Student: Which surface of the target does this nanobody cover?

Tutor: The target is a Dabb family protein from Clostridia. The binder covers a patch of strands, with part of a helix and nearby loops, where acidic and hydrophobic side chains mingle. All structures and binding effects here come from computation, not measurement.

Student: The target sequence is: MVKHIILWKLKEEYNTDEVKNGIKEGLEGLMGNIPGLLEISVQTEKLESSTADVMLYSVFEDEAALRGYAVHPSHVEVANSKVRPFTESRYCMDFSE

The starting binder is: EVQLVESGGGVVQPGGSLRLSCVASRIDVELVGMAWYRQTPGNQRDWLATINRNGRLYYADSVKGRFTVSRDNAKNTVYLQMNSLRPEDTALYYCRDLWYSYWGQGTLVTVSS

Backbone model:
């Protein structure tokens, strides 16, 4: 079982509830359509001590499912339309349990 | 160590209902994702439903509209309400935590006329 965690900082002009909700609904909407995706959640509410704006937490059956997700057309569409235009920086941590 | 114990399986006629329970120990169902699976002999476990760490619910197409996941944080328990049961739903049903990946022993559901 593999966890895929991303922290994003949004571009200042796009750090809005509308953009955050678009990321959340776009990515969470992939659930049930991506082979081996077991759980997905996007955290948009944060404490003022946070240095990032949005977090992805996702769980995959194995590394093969994570690799398949990375190239899956539905994920790529969401990433290109809802995420990449609005994000300034991205940090990713993948680990297994 | 985490322990998951399923219960509520049994024999039911087509169109009937059952509620399965998954009682967790040494993990808080409120803080982690939980999933339901089922397995028929000779096959892999099939994912049915997830309640994510934020309480959002997801279902496989094969059970959407018939099965409902819920949780009771005070009892540290996750439920699978199964309605409109069909013979094809006959399986061993498992819960799984999505943080450590512990499994329960399973509870048997038999749907037969």
């Amino acid at each position: 079982m593999v966890k895929h965690i991303i922290l994003w900082k949004l571009k200042e002009e796009y750090n809005t509830d509308e953009v955050k909700n678009g990321i959340k609904e776009g990515l969470e909407g992939l659930m049930g359509n991506i082979p081996g995706l077991l759980e997905i959640s996007v955290q948009t509410e944060k404490l003022e001590s946070s240095t990032a704006d949005v977090m992805l937490y996702s769980v995959f059956e194995d590394e093969a499912a994570l690799r398949g997700y990375a190239v899956h057309p539905s994920h790529v569409e969401v990433a290109n339309s809802k995420v990449r235009p609005f994000t300034e920086s991205r940090y990713c941590m993948d680990f297994s349990e | 160590e985490v322990q998951l114990v399923e219960s509520g399986g049994g024999v039911v006629q087509p169109g009937g209902s059952l509620r399965l329970s998954c009682v967790a120990s040494r993990i808080d169902v409120e803080l982690v994702g939980m999933a339901w699976y089922r397995q028929t002999p000779g096959n892999q476990r099939d994912w049915l439903a997830t309640i994510n760490r934020n309480g959002r619910l997801y279902y496989a197409d094969s059970v959407k509209g018939r099965f409902t996941v819920s949780r009771d944080n005070a009892k540290n328990t996750v439920y699978l309400q199964m309605n409109s049961l069909r013979p094809e739903d006959t399986a061993l049903y498992y819960c799984r935590d999505l943080w450590y990946s512990y499994w329960g022993q399973g509870t048997l559901v038999t749907v037969s006329s």

Numbering runs sequentially along each chain. The first round makes the binder replacements Asn54→Leu and Arg56→Lys in the CDR2 loop. What happens?

Tutor: Asn54 grazes target Ser41, and Arg56 forms salt bridges with target Glu25 and Glu28. The pair is computed to be favorable and is kept. Leu54 rests against Ser41, Lys56 bridges only to Glu28, and binder Arg53 gains a hydrogen bond to Ser41. Closer packing may help, but neither replacement earns separate credit.

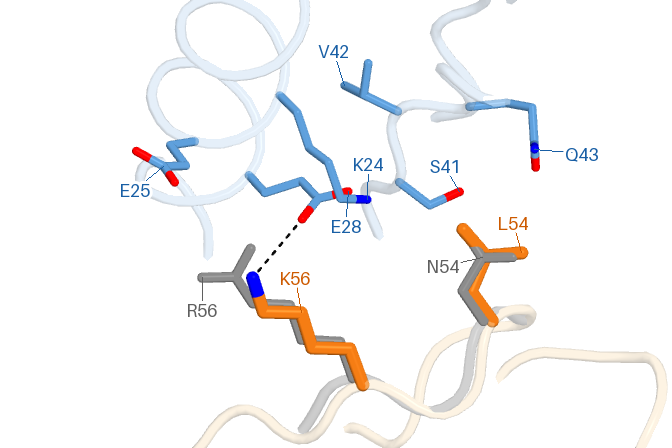
Asn54→Leu and Arg56→Lys, old side chains gray and new ones orange, with target residues including Glu25, Glu28 and Ser41 in blue. The close-ups each come from a single predicted structure, whose polar contacts are dashed; the description keeps to bonds found in a majority of the models.

Student: Each round builds on the best design so far. What about Asp28→Ile in CDR1?

Tutor: Binder Asp28 has no lasting target contact. The replacement is computed to be about neutral and is not kept. Isoleucine finds no steady partner either, which probably explains this, though binder Tyr58 picks up contact with target Glu28.

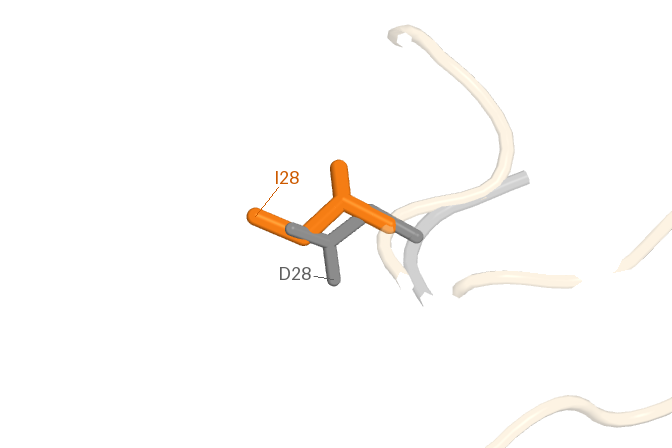
Asp28→Ile, with no target residue near enough to draw.

Student: And Asn52→Val with Tyr58→His, in CDR2?

Tutor: Asn52 lies against target Glu39 and hydrogen-bonds to the backbone of target Ile40; Tyr58 touches target Met31. This round is computed to be unfavorable. Both packing contacts survive, but valine's side chain cannot make the hydrogen bond, a plausible cost. Binder Thr50 and Arg53 also lose contacts.

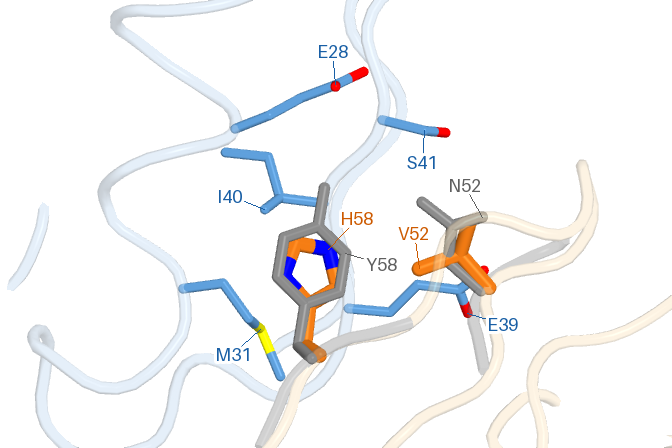
Asn52→Val and Tyr58→His with target Met31, Glu39 and Ile40.

Student: What do Tyr100→Thr and Ser101→Gly do in CDR3?

Tutor: Tyr100 has no steady target partner, while Ser101 leans on target Met1. The combination is computed to be strongly favorable and carries forward. Both new residues only brush Met1, and binder Thr50 loses its hydrogen bond to target Leu38, so the contacts do not explain the gain.

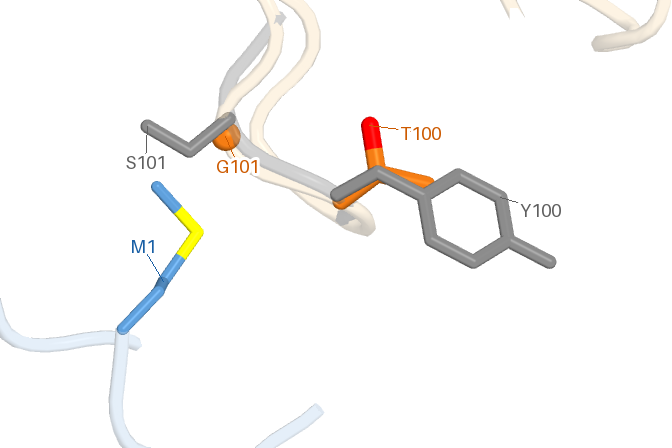
Tyr100→Thr and Ser101→Gly with target Met1.

Student: How does Tyr58→Phe fare?

Tutor: Tyr58 now sits against target Glu28 and Met31. Removing its hydroxyl is computed to be favorable, and Phe58 joins the best design so far. Both contacts remain, suggesting that the ring does the useful work and the hydroxyl is unnecessary.

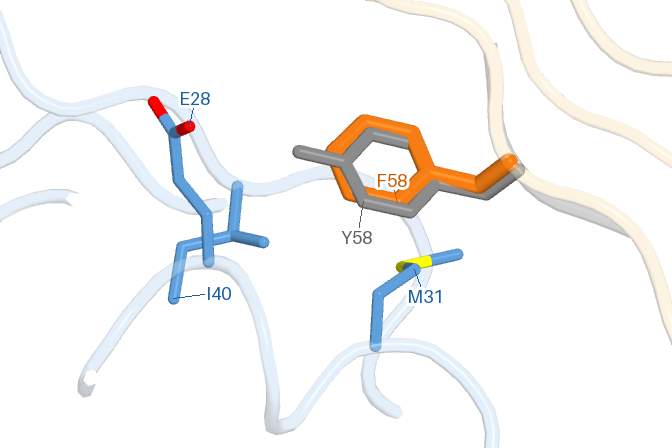
Tyr58→Phe with target Glu28, Met31 and Ile40.

Student: What about Arg53→Ile in CDR2?

Tutor: Arg53 hydrogen-bonds to target Ser41 and, through its backbone, to target Glu39, while touching target Tyr57. The replacement is computed to be unfavorable. Isoleucine keeps the backbone bond and the Tyr57 contact but merely rests against Ser41. A polar side chain may suit this spot better, even though binder Asn52 now bonds to Ser41.

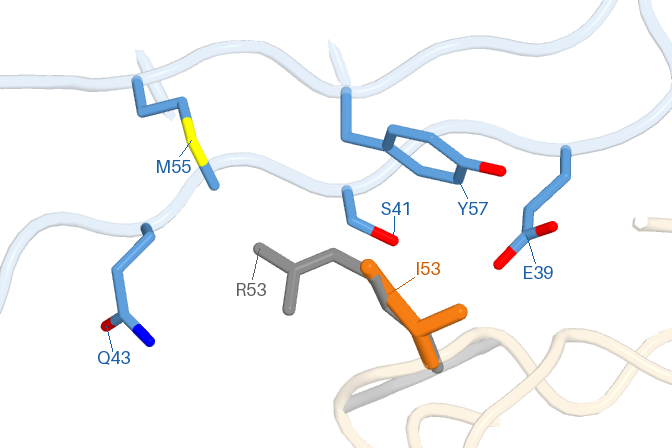
Arg53→Ile with target Glu39, Ser41 and Tyr57.

Student: Suppose Asn52→Leu comes with Arg96→Val in CDR3?

Tutor: Asn52 holds the backbone of target Ile40, and Arg96 forms a salt bridge with target Glu61. Together they give a round computed to be strongly unfavorable. No reliable binding arrangement emerges. Neither hydrophobic side chain could supply the original polar interaction, which may be why.

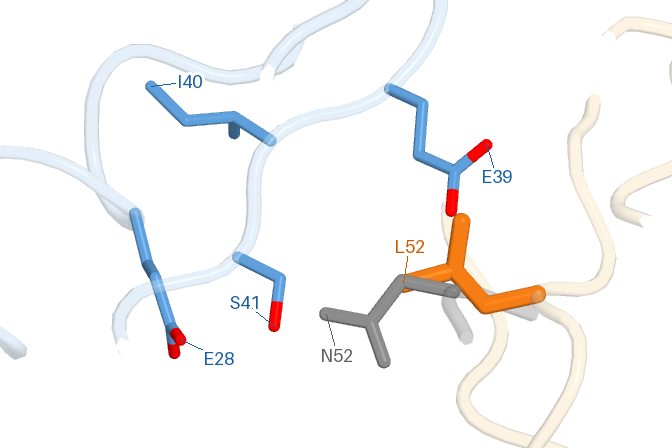
Asn52→Leu with target Glu39, Ile40 and Ser41.

Student: And Gly33→Ser in CDR1 with Thr100→Ser?

Tutor: Gly33 just reaches target Glu39, and Thr100 skims target Met1. The pair is computed to be strongly unfavorable. The binder cannot be placed with confidence, so contacts offer no explanation. Position 33 may have little room, but that is a guess.

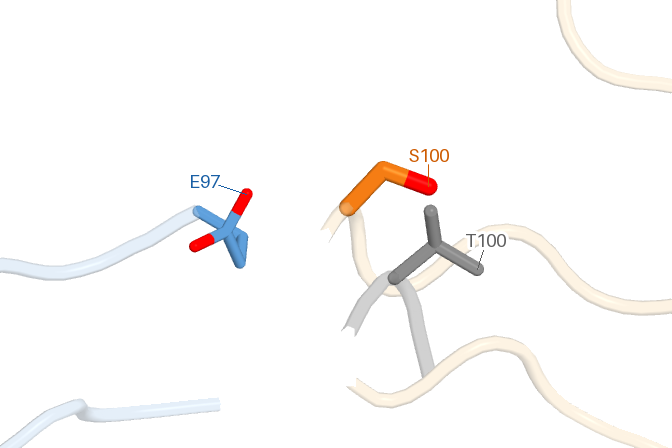
Thr100→Ser with target Glu97.

Student: What follows from Asn52→Arg and Phe58→Trp?

Tutor: Asn52 meets target Glu39 and Ile40, and Phe58 covers target Glu28 and Met31. The result is computed to be strongly unfavorable, leaving the binder's position uncertain. Both side chains grow, so crowding at either site is possible.

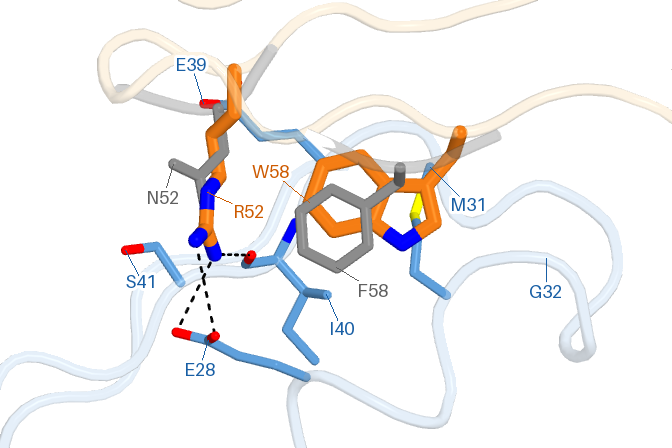
Asn52→Arg and Phe58→Trp with target Glu28, Met31, Glu39 and Ile40.

Student: What about Asn52→Asp alone?

Tutor: The asparagine's amide bonds to the target backbone at Ile40, beside Glu39. Making it an acid is computed to be strongly unfavorable. Asp52 still touches Glu39, but loses the bond and puts negative charge near target Glu28. Since the shape hardly changes, charge and the missing hydrogen-bond donor are the likely causes.

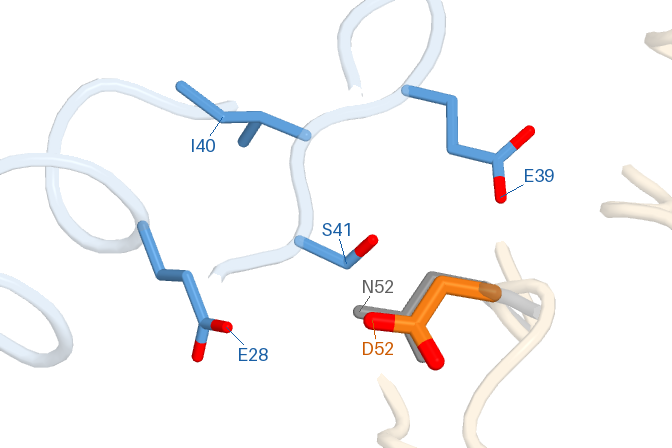
Asn52→Asp with target Glu28, Glu39 and Ile40.

Student: How do Lys56→Val and Arg96→Gly turn out?

Tutor: Lys56 pairs with target Glu28, and Arg96 with target Glu61. This round is computed to be strongly unfavorable. Val56 scarcely reaches Glu28, and Gly96 has no steady contact. Losing both salt bridges probably outweighs the new hydrogen bonds from binder Thr50 and Arg53.

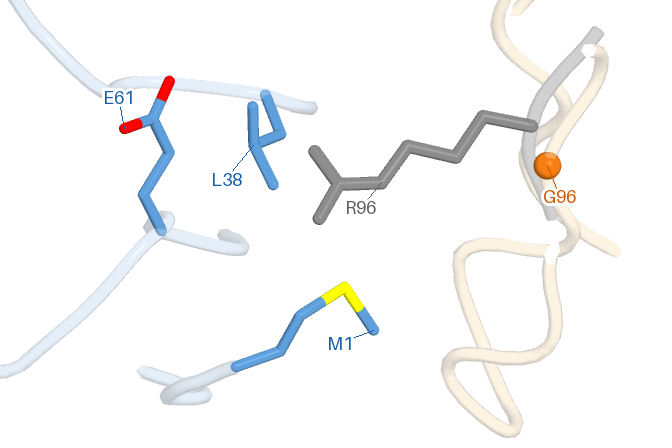
Arg96→Gly with target Met1, Leu38 and Glu61.

Student: And Lys56→Arg with Gly101→Phe?

Tutor: Lys56 bridges to target Glu28, while Gly101 lightly touches target Met1. The combination is computed to be strongly unfavorable. Arg56 reaches target Glu25 as well as Glu28, and Phe101 presses against target Met1, Leu38 and Val59. However, binder Arg96 loses its salt bridge, and binder Asn52 and Leu98 lose some packing, so new contacts may be displacing better ones.

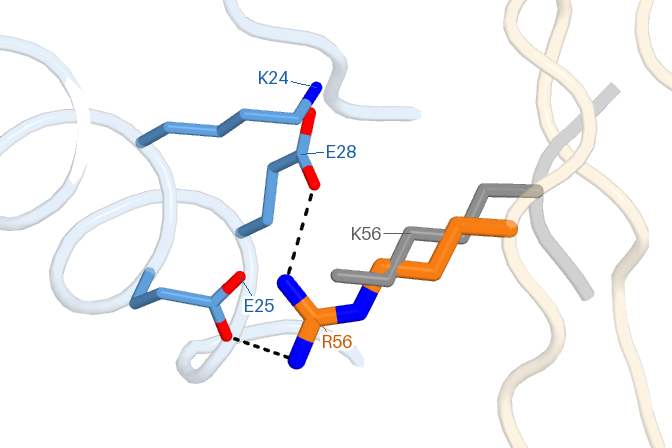
Lys56→Arg with target Lys24, Glu25 and Glu28.

Student: What does Gly101→Phe do by itself?

Tutor: Again the glycine starts out just brushing target Met1. Alone, the replacement is computed to be strongly unfavorable, so the penalty does not need Arg56. The ring makes the same added contacts, which do not explain the result. Perhaps the loop needs glycine's small size or flexibility.

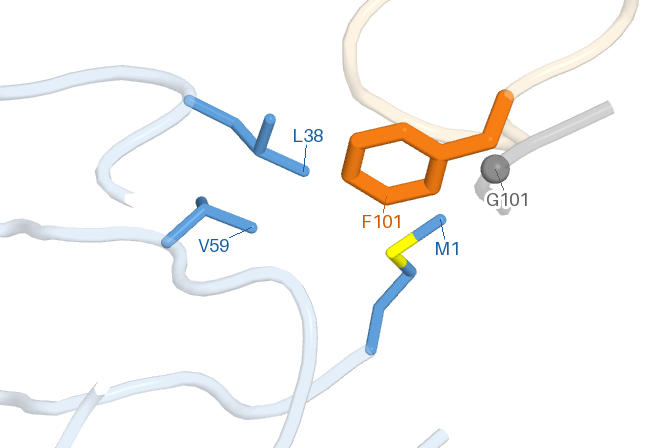
Gly101→Phe with target Met1, Leu38 and Val59.

Student: What happens with Phe58→Ala?

Tutor: The ring spans target Glu28 and Met31. Trimming it away is computed to be unfavorable. Ala58 retains only Met31, and contacts gained by binder Tyr37 and Thr50 apparently cannot make up for the ring's broader packing.

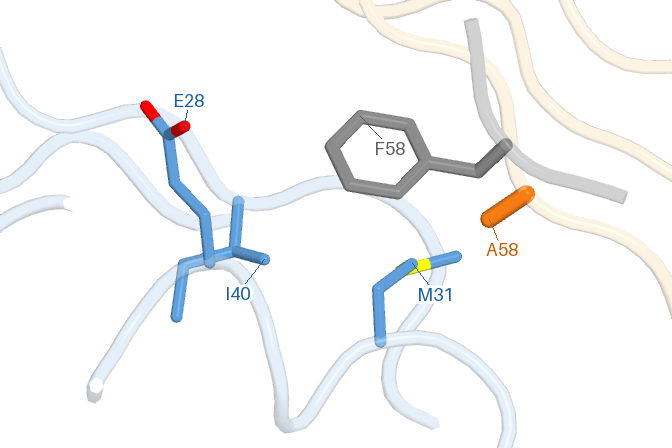
Phe58→Ala with target Glu28, Met31 and Ile40.

Student: How about Leu98→Tyr and Trp99→Met in CDR3?

Tutor: Leu98 nestles against target Leu38 and Glu39. Trp99 lies on target Lys3 and Tyr57, its backbone hydrogen-bonding to Lys3. The pair is computed to be unfavorable. Tyr98 adds contact with target Met1, but Met99 keeps only the backbone bond. Lost tryptophan packing may be responsible, though tyrosine could contribute.

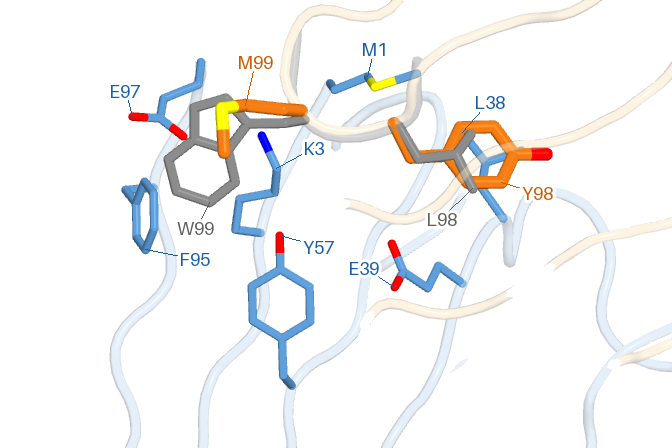
Leu98→Tyr and Trp99→Met with target Met1, Lys3, Leu38, Glu39 and Tyr57.

Student: And Thr50→Arg in CDR2 with Arg96→Lys?

Tutor: Thr50 has glancing contact with target Met31 and Leu38, and Arg96 pairs with target Glu61. This round is computed to be strongly unfavorable, with no trustworthy placement of the binder. Lysine preserves the charge, so its shorter reach or the added bulk at 50 might be the trouble.

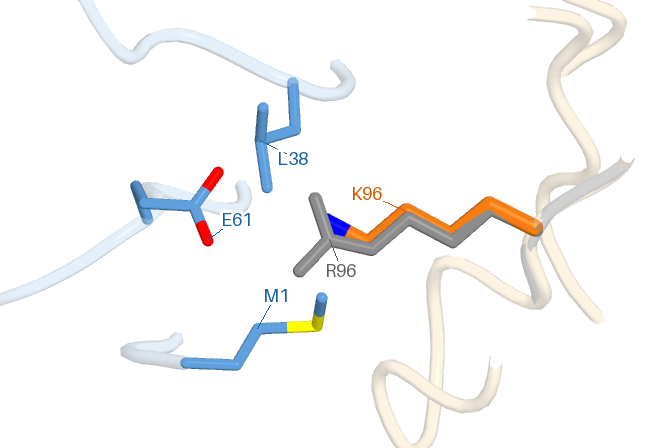
Arg96→Lys, laid onto the earlier design's pose, with target Met1, Leu38 and Glu61.

Student: What comes of Asn52→Ala and Trp99→Glu?

Tutor: Asn52 bonds to target Ile40, and Trp99 covers target Lys3 and Tyr57. Changing both is computed to be strongly unfavorable. Ala52 loses its bond and hardly meets the strand. Glu99 keeps its backbone bond but loses the packing and approaches target Glu97, a like charge. Either change could hurt.

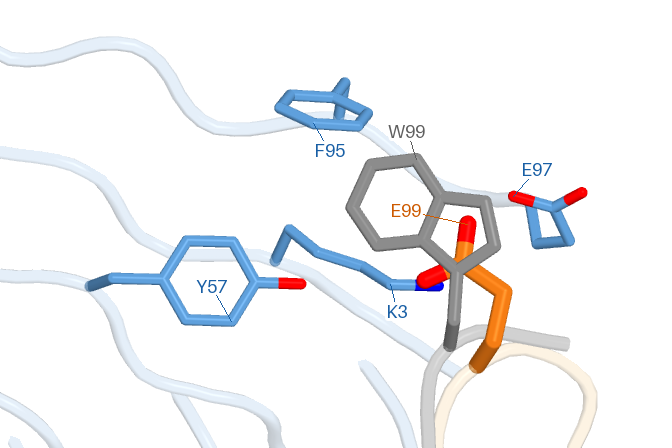
Trp99→Glu with target Lys3, Tyr57 and Glu97.

Student: What about Leu54→Asp?

Tutor: Leu54 rests on target Ser41 and Gln43. An acid here is computed to be unfavorable. Asp54 hydrogen-bonds to Ser41 but sits near target Glu28, and repulsion plus lost packing probably outweighs that bond.

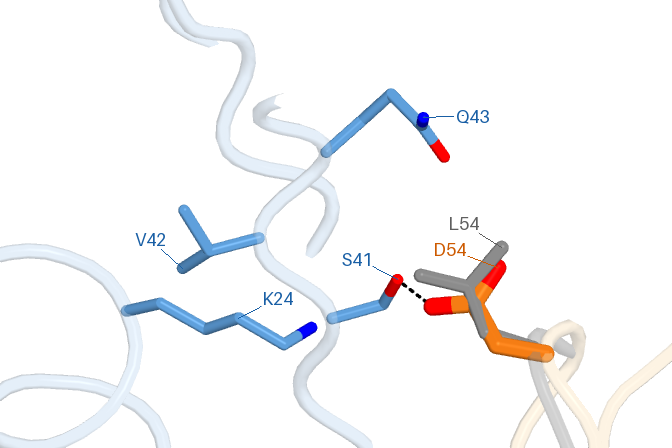
Leu54→Asp with target Lys24, Ser41 and Gln43.

Student: Which design is best overall?

Tutor: The one carrying Asn54→Leu, Arg56→Lys, Tyr58→Phe, Tyr100→Thr and Ser101→Gly. Relative to the start, that set is computed to be strongly favorable, and its interface is predicted with confidence.

Its sequence is: EVQLVESGGGVVQPGGSLRLSCVASRIDVELVGMAWYRQTPGNQRDWLATINRLGKLFYADSVKGRFTVSRDNAKNTVYLQMNSLRPEDTALYYCRDLWTGYWGQGTLVTVSS

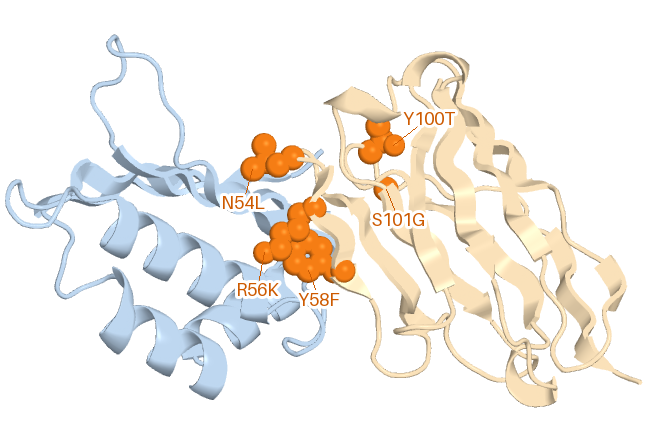
The whole final complex, target pale blue and binder pale orange, with side chains that differ from the start as orange spheres.

Student: So what does this target want from a binder?

Tutor: The predictions favor a CDR2 that hydrogen-bonds along the target strand from Glu39 to Ser41, using a neutral amide at binder position 52 and arginine at 53. They also favor positive partners for the target's acids: binder Lys56 for Glu28 and binder Arg96 for Glu61, although neither position is ever changed alone.

Around those polar contacts, they favor hydrophobic and aromatic packing. Binder Leu54 meets target Ser41 and Gln43, Phe58 meets target Glu28 and Met31, Leu98 meets target Leu38 and Glu39, and Trp99 meets target Lys3 and Tyr57. The binder's framework Trp47, never varied, covers target Met31 and Gly32. Threonine and glycine are favored as a pair at binder positions 100 and 101.

The predictions argue against acids at binder positions 52 and 54, near target Glu28, against removing the ring at 58, and against a bulky ring at 101, even though it touches more of the target.